Designing a minibinder against a bacterial Mutator family transposase

The binder covered a largely hydrophobic surface of a bacterial Mutator family transposase, made up of a helical stretch at the start of the target sequence and a group of strands bearing both nonpolar and charged side chains.

Target sequence: MSKSFVCSITEQLDPLVNEWQNRSLSAAHYPYLMTDVLYIKIREDHRVLSKSCHISIGITDEGEREIIGFMIQNEESDDTWSTFFEHLKERGLQGTELIISDAHKGLVAAIRQSFTNASWQRC

Starting binder, 94 residues in four helices and their adjoining loops: EDLEERFEELLEEFLESDDATPEILLEALEVAADFFQEVFGKELDEESLKRLLDWAEPLFEVLSSSSSSGSSVAKSVFYVLVSILVEILIEPKR

Backbone model:
Amino acid sequence: MSKSFVCSITEQLDPLVNEWQNRSLSAAHYPYLMTDVLYIKIREDHRVLSKSCHISIGITDEGEREIIGFMIQNEESDDTWSTFFEHLKERGLQGTELIISDAHKGLVAAIRQSFTNASWQRC
Amino acid sequence: EDLEERFEELLEEFLESDDATPEILLEALEVAADFFQEVFGKELDEESLKRLLDWAEPLFEVLSSSSSSGSSVAKSVFYVLVSILVEILIEPKR
Repeated sequence: MSKSFVCSITEQLDPLVNEWQNRSLSAAHYPYLMTDVLYIKIREDHRVLSKSCHISIGITDEGEREIIGFMIQNEESDDTWSTFFEHLKERGLQGTELIISDAHKGLVAAIRQSFTNASWQRC
Repeated sequence: EDLEERFEELLEEFLESDDATPEILLEALEVAADFFQEVFGKELDEESLKRLLDWAEPLFEVLSSSSSSGSSVAKSVFYVLVSILVEILIEPKR
């Protein structure tokens, strides 16, 4: 195995992932969102580090579902959720009416701050 | 090596094909994880890898049940999962 081969593979993927991850959302209408966070623990030098993986699935009026946002961050806080939601808004996300997520207090608070005109519902 | 060739073939299949399936995508993810762990010497906790795969399977089901383009769904989930693996296992110093 060679690090140069792995670097070559990631260099092929990076532009595709960046284009997909940063695509405009302004041409579509997603009144419903599902949002979730996956926590991954990593061992490094006898330490356990945690990363948060934020994801949102947009749902159209017709019920079509697609991943509209994804972001990995090194810590969980209201700032990480607000950063993720602002990323979506910068890409043109608008018109959200309902957001579905777990009932985690910090997440629900960030949702209500970032989407002041939308309702929240527990999964 | 066989692992390197296998991953390259799966990557080309996802980038060029409209008929990628969730099973092939999950296989590609497992191959990529084994490959990255071997090359970089980082050990992904077995429970964390299992949680990632267990998380990805329902994600495919949710997205596939409401979409007419299964290949597009598979590609987007692949991008998410590979991004997670790269961040965890390769993570460049920035």

At the start, binder helices 1 and 2 lay against the target's helical stretch, helix 3 ran along the strands, and helix 4 touched both regions. All structures were predicted, and effects on binding were assessed from those computed interfaces rather than measured. Each trial mutated the best binder so far, called the reference.

Trial 1 changed L to V at position 3, and predicted affinity decreased. This helix 1 leucine had no stable contact with the target, and the variant could not be placed reliably, so the contacts did not explain the loss. Valine's weaker preference for helices may have contributed.

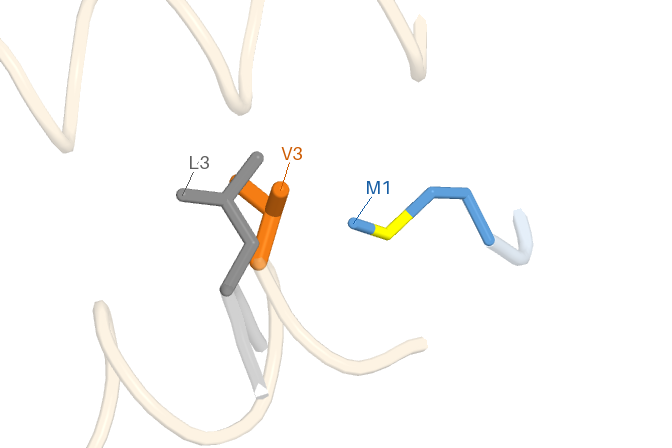
L to V at position 3, overlaid on the earlier pose near target M1, with the old side chain gray, the new one orange and the target blue. In every panel, a dashed line is a polar contact in that particular model; the discussion ignores those that don't recur across predictions.

Trial 2 combined D to T at position 2 with S to G at position 66, and the predicted effect was positive. Loop position 2 made no lasting target contact in either form. In helix 3, binder S66 had rested against target R65 and hydrogen bonded to its backbone, whereas glycine only grazed target G63, E64 and R65. Binder V62 now formed a backbone hydrogen bond to that arginine and packed against target M34. Removing the side chain may have let the helix settle differently, but neither mutation was tested alone. Both entered the new reference.

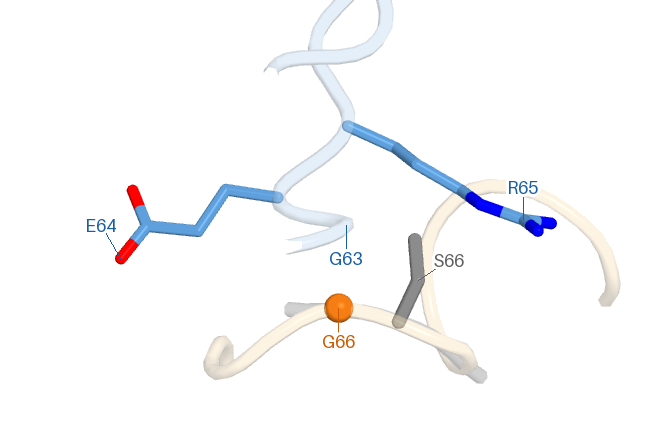
S to G at position 66, beside target G63, E64 and R65.

In trial 3, E to Q at position 46 left predicted affinity about the same. Neither side chain engaged the target from this helix 3 site, so its charge seemed to matter little. The reference kept glutamate.

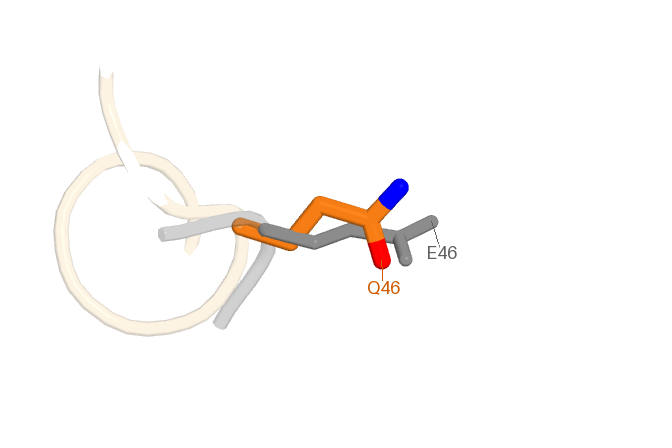
E to Q at position 46, with the old binder overlaid on the new pose and no target residue near enough to show.

Trial 4, R to K at position 51, was also predicted to be roughly neutral and was not kept. Both residues leaned from helix 3 onto target L38, suggesting that the long hydrocarbon stem they share was sufficient there.

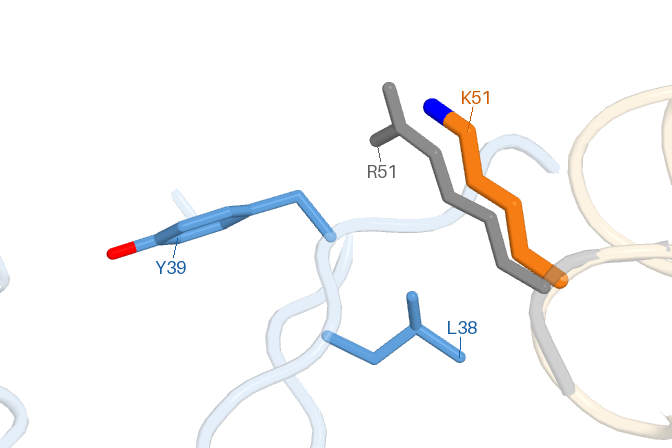
R to K at position 51, with target L38 and Y39.

Trial 5 paired Y to M at position 79 with K to L at position 93, and was predicted to destabilize the complex greatly. Binder Y79 in helix 4 had touched target V17, while binder K93 sat in a loop without a regular partner. The variant had no dependable binding pose. Losing the aromatic ring was a plausible cause, though the two mutations could not be separated.

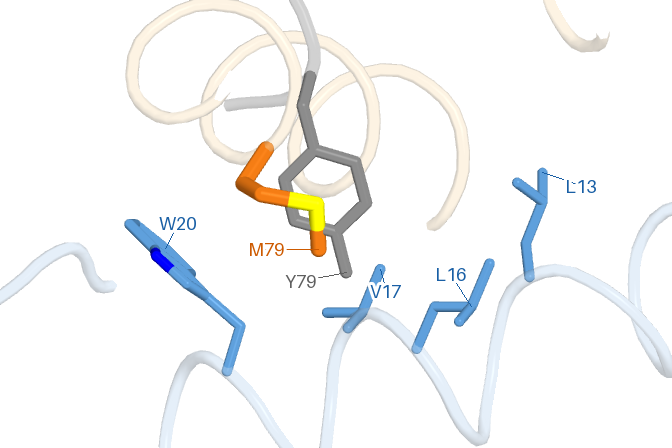
Y to M at position 79, among target L13, L16, V17 and W20.

Trial 6 introduced S to Q at position 76 and V to P at position 80, and predicted affinity was far lower. In helix 4, S76 had no consistent contact in the reference, but V80 nestled among target W20, I55, I67 and F70. No convincing complex emerged for the variant. Proline lacks the backbone hydrogen that a helix needs and may have distorted this segment, although the glutamine could also have contributed.

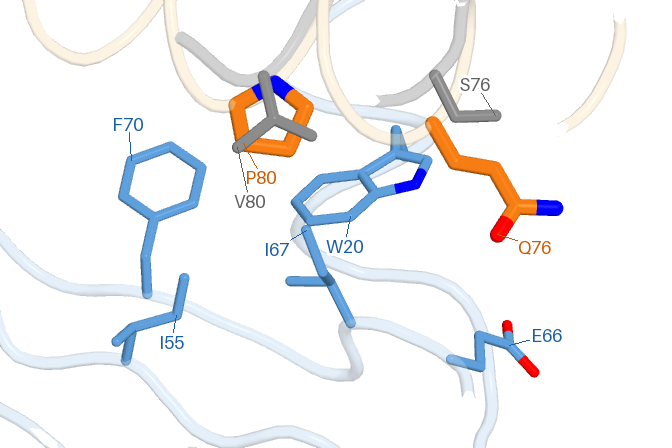
V to P at position 80 and S to Q at position 76, with target W20, I55, E66, I67 and F70.

With I to Q at position 88 in trial 7, the modelled interface deteriorated sharply. The helix 4 isoleucine had covered target I40 and I42, and without it the binder's placement became uncertain. A polar amide was probably a poor partner for these strand residues, whose side chains offer no hydrogen bonds.

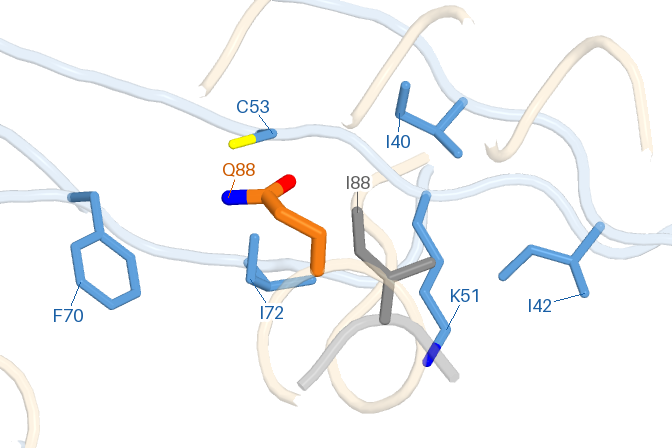
I to Q at position 88, overlaid on the earlier pose near target I40, I42, K51, C53, F70 and I72.

Trial 8 made two mutations, K to V at position 42 and Y to M at position 79, with a strongly negative predicted effect. The binder's loop lysine had only brushed target I42, R43 and E44, and its tyrosine had met target V17. The variant could not be positioned with confidence. A second large loss involving the same methionine cast suspicion on position 79, without isolating it.

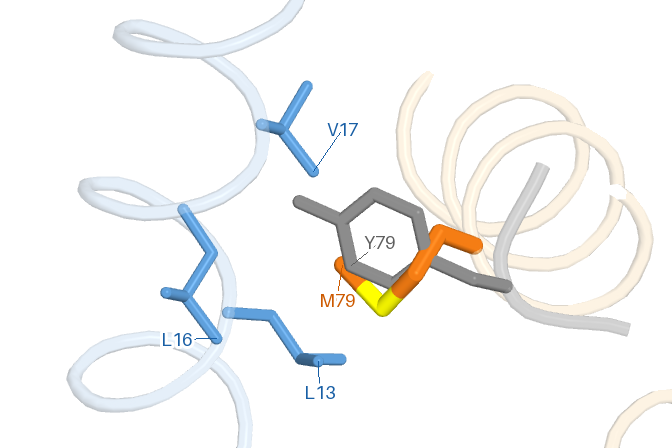
Y to M at position 79, facing target L13, L16 and V17.

Trial 9 joined V to N at position 39 with S to T at position 83, and predicted affinity decreased steeply. In helix 2, valine had packed against target K3 and V6, while asparagine held no contact. In helix 4, threonine retained target F70 and added I72. Some contacts formed elsewhere, but binder F35 lost target V6, binder L59 lost target I55, and binder W55 lost a hydrogen bond to target D36. Poorer nonpolar packing by helix 2 was one possible explanation, though either mutation could have been responsible.

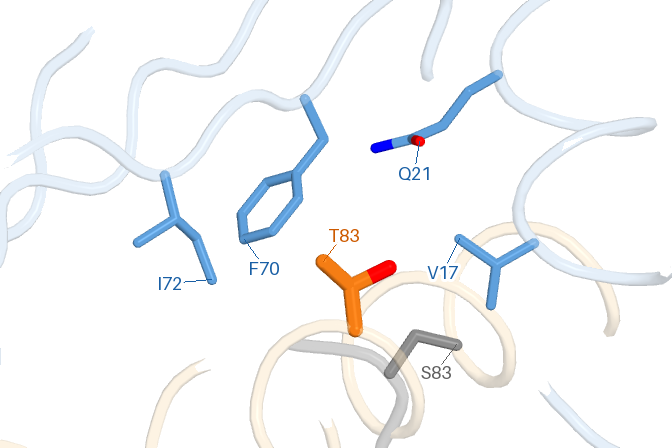
S to T at position 83, with target V17, Q21, F70 and I72.

Trial 10, I to V at position 84, was predicted to destabilize the complex. The shorter helix 4 residue still reached target C53 but traded target F70 for I72, and binder L59 came away from target I57. Valine is also hydrophobic, so the loss suggested that this site needed isoleucine's extra volume.

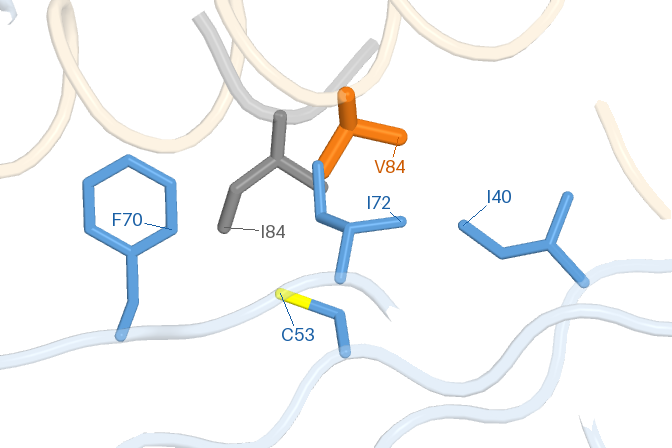
I to V at position 84, surrounded by target I40, C53, F70 and I72.

In trial 11, V to E at position 39 gave lower predicted affinity. Glutamate hydrogen bonded to target S2 but gave up valine's packing against target K3 and V6. Farther away, binder Y79 gained target L16 and binder V62 lost target M34. Together with the asparagine variant, this suggested that nonpolar contact suited position 39 better than a polar group did.

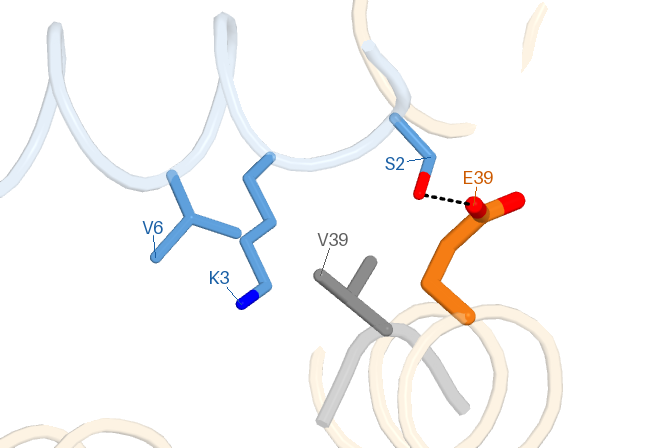
V to E at position 39, next to target S2, K3 and V6.

Trial 12 changed F to K at position 35, and the predicted effect was strongly negative. The helix 2 phenylalanine had lain against target F5 and V6, and the lysine variant yielded no trustworthy pose. Placing a charge against that nonpolar patch was probably costly.

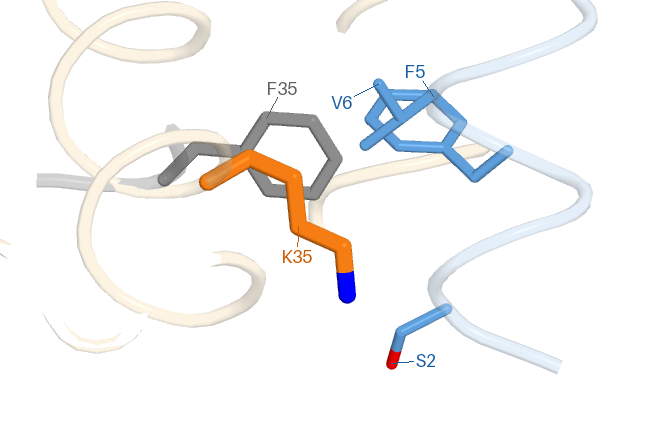
F to K at position 35, with target S2, F5 and V6.

Trial 13 tried F to L at position 35, and predicted affinity was essentially unchanged. Leucine preserved the contacts with target F5 and V6, and binder F40 picked up target K3. An aromatic ring therefore seemed dispensable if a hydrophobic residue of similar size took its place. The reference retained phenylalanine.

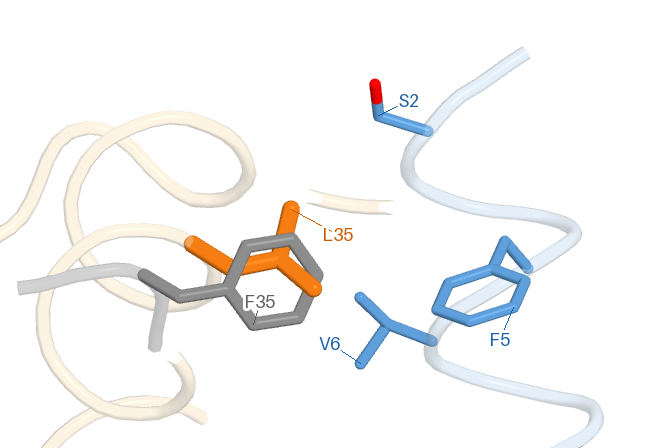
F to L at position 35, with target S2, F5 and V6.

After G to A at position 66 in trial 14, predicted affinity was much lower. Glycine had skimmed target G63, E64 and R65, and the alanine variant had no reliable placement. A methyl group may have crowded this close approach or restricted the binder's backbone. Serine had been accommodated in the starting design, however, perhaps helped by its hydrogen bond, so size alone was an incomplete explanation.

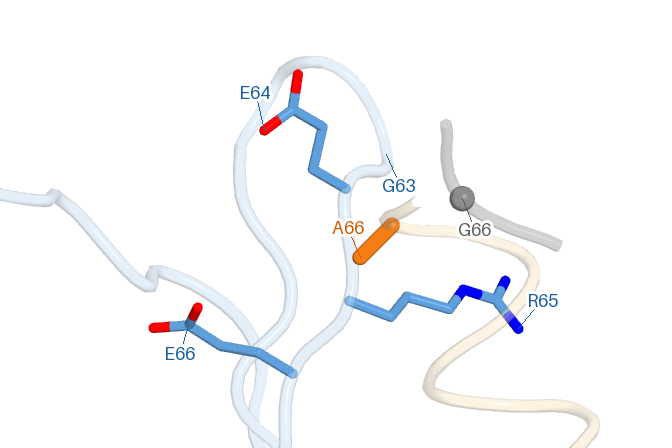
G to A at position 66, overlaid on the earlier pose beside target G63, E64, R65 and E66.

Trial 15 changed F to L at position 7, and the modelled interface deteriorated. In helix 1, leucine packed against target I9, which phenylalanine had hardly reached, and binder Y79 and V82 gained target L16 and L13, respectively. These added contacts did not account for the decline, and the mutation was dropped.

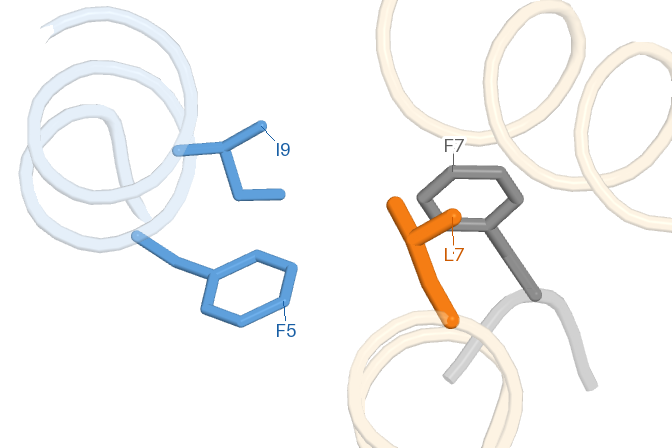
F to L at position 7, near target F5 and I9.

In trial 16, V to I at position 62 increased predicted affinity. This helix 3 residue kept its contact with target M34 and its backbone hydrogen bond to target R65, and now also reached target I57. The additional carbon probably filled nonpolar space over the strands. Elsewhere, binder F36, K42 and S83 gained contacts, while binder Y79 lost target V17 and binder V80 lost target F70. The variant became the reference.

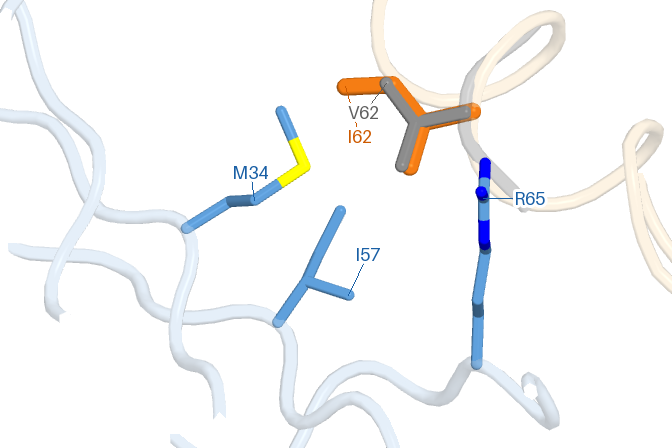
V to I at position 62, with target M34, I57 and R65.

Trial 17, S to D at position 48, was predicted to stabilize the complex. The helix 3 serine had touched target I40 and hydrogen bonded to the backbone of target K41. Aspartate engaged residues farther along that strand, meeting target I42 and forming both a salt bridge with target R43 and a hydrogen bond to its backbone. The pose shifted, bringing binder F36 onto target L13 and binder S76 onto target W20 and I67, while binder residues 42 to 44 gave up earlier contacts. Pairing with the arginine plausibly favored the new arrangement, and the mutation was carried forward.

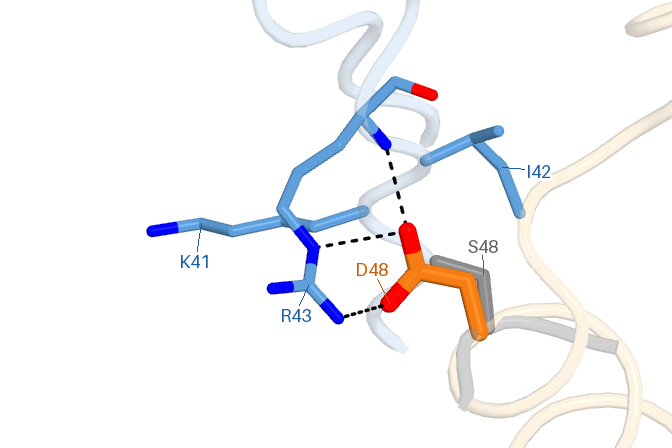
S to D at position 48, with the old binder overlaid on the new pose near target K41, I42 and R43.

Trial 18 changed F to W at position 35, and predicted affinity decreased greatly. Phenylalanine had contacted target I9 in the shifted reference, whereas tryptophan lay against target M1, F5 and V6. Despite gains elsewhere, binder F36 lost target L13, and binder D48 lost target I42 and its hydrogen bond to the backbone of target R43. The larger ring may have disturbed the fit well beyond its own site, and it was not kept.

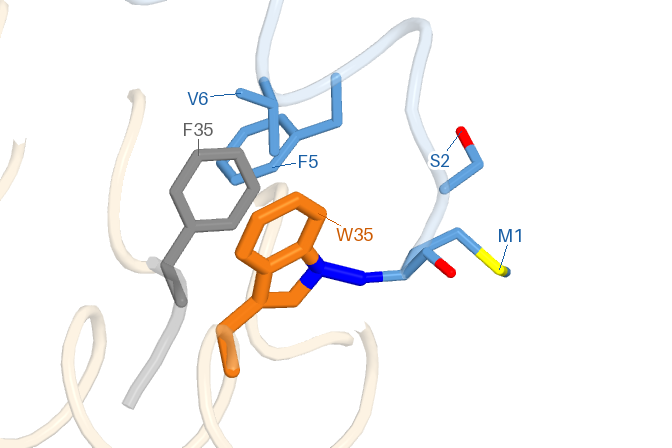
F to W at position 35, with the old binder overlaid on the new pose near target M1, S2, F5 and V6.

The best design overall came from trial 17 and carried D to T at position 2, S to D at position 48, V to I at position 62 and S to G at position 66. Its predicted affinity was far higher than that of the starting binder, and its interface was modelled with confidence.

Final sequence: ETLEERFEELLEEFLESDDATPEILLEALEVAADFFQEVFGKELDEEDLKRLLDWAEPLFEILSSGSSSGSSVAKSVFYVLVSILVEILIEPKR

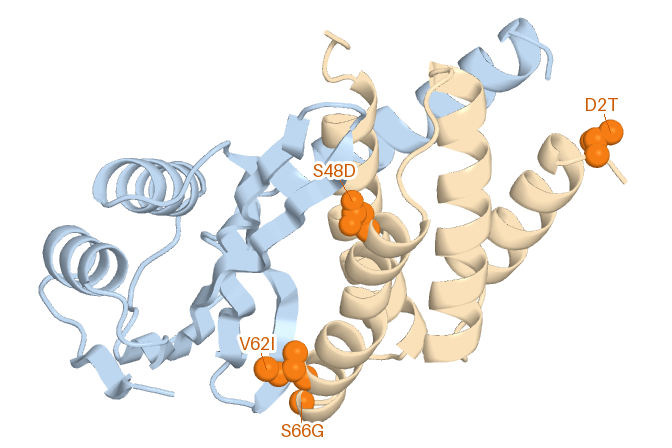
The whole final complex, with the target pale blue, the binder pale orange and the side chains that differ from the start as orange spheres.

The predictions favored a closely fitted hydrophobic face, carried mainly by binder helices 3 and 4. In the final model, binder L52, W55, L63, V80, I84 and I88 covered the target's strands, while binder F7, F35, F36 and Y79 met its helical stretch. Isoleucine was preferred to valine at binder positions 62 and 84, although I62 retained only its backbone hydrogen bond to target R65 after the pose shifted. Position 35 suited a medium-sized hydrophobic residue, phenylalanine or leucine. Around this face, the predictions favored aspartate at binder position 48 opposite target R43, and glycine at binder position 66. Salt bridges from binder K42, D45 and E91 to target E44, R43 and K51, respectively, also bordered the final interface.

The predictions argued against polar or charged residues at binder positions 35, 39 and 88, tryptophan at 35, alanine at 66, valine at 3 and leucine at 7. On evidence from paired mutations only, they also favored keeping binder Y79 and leaving proline out of helix 4.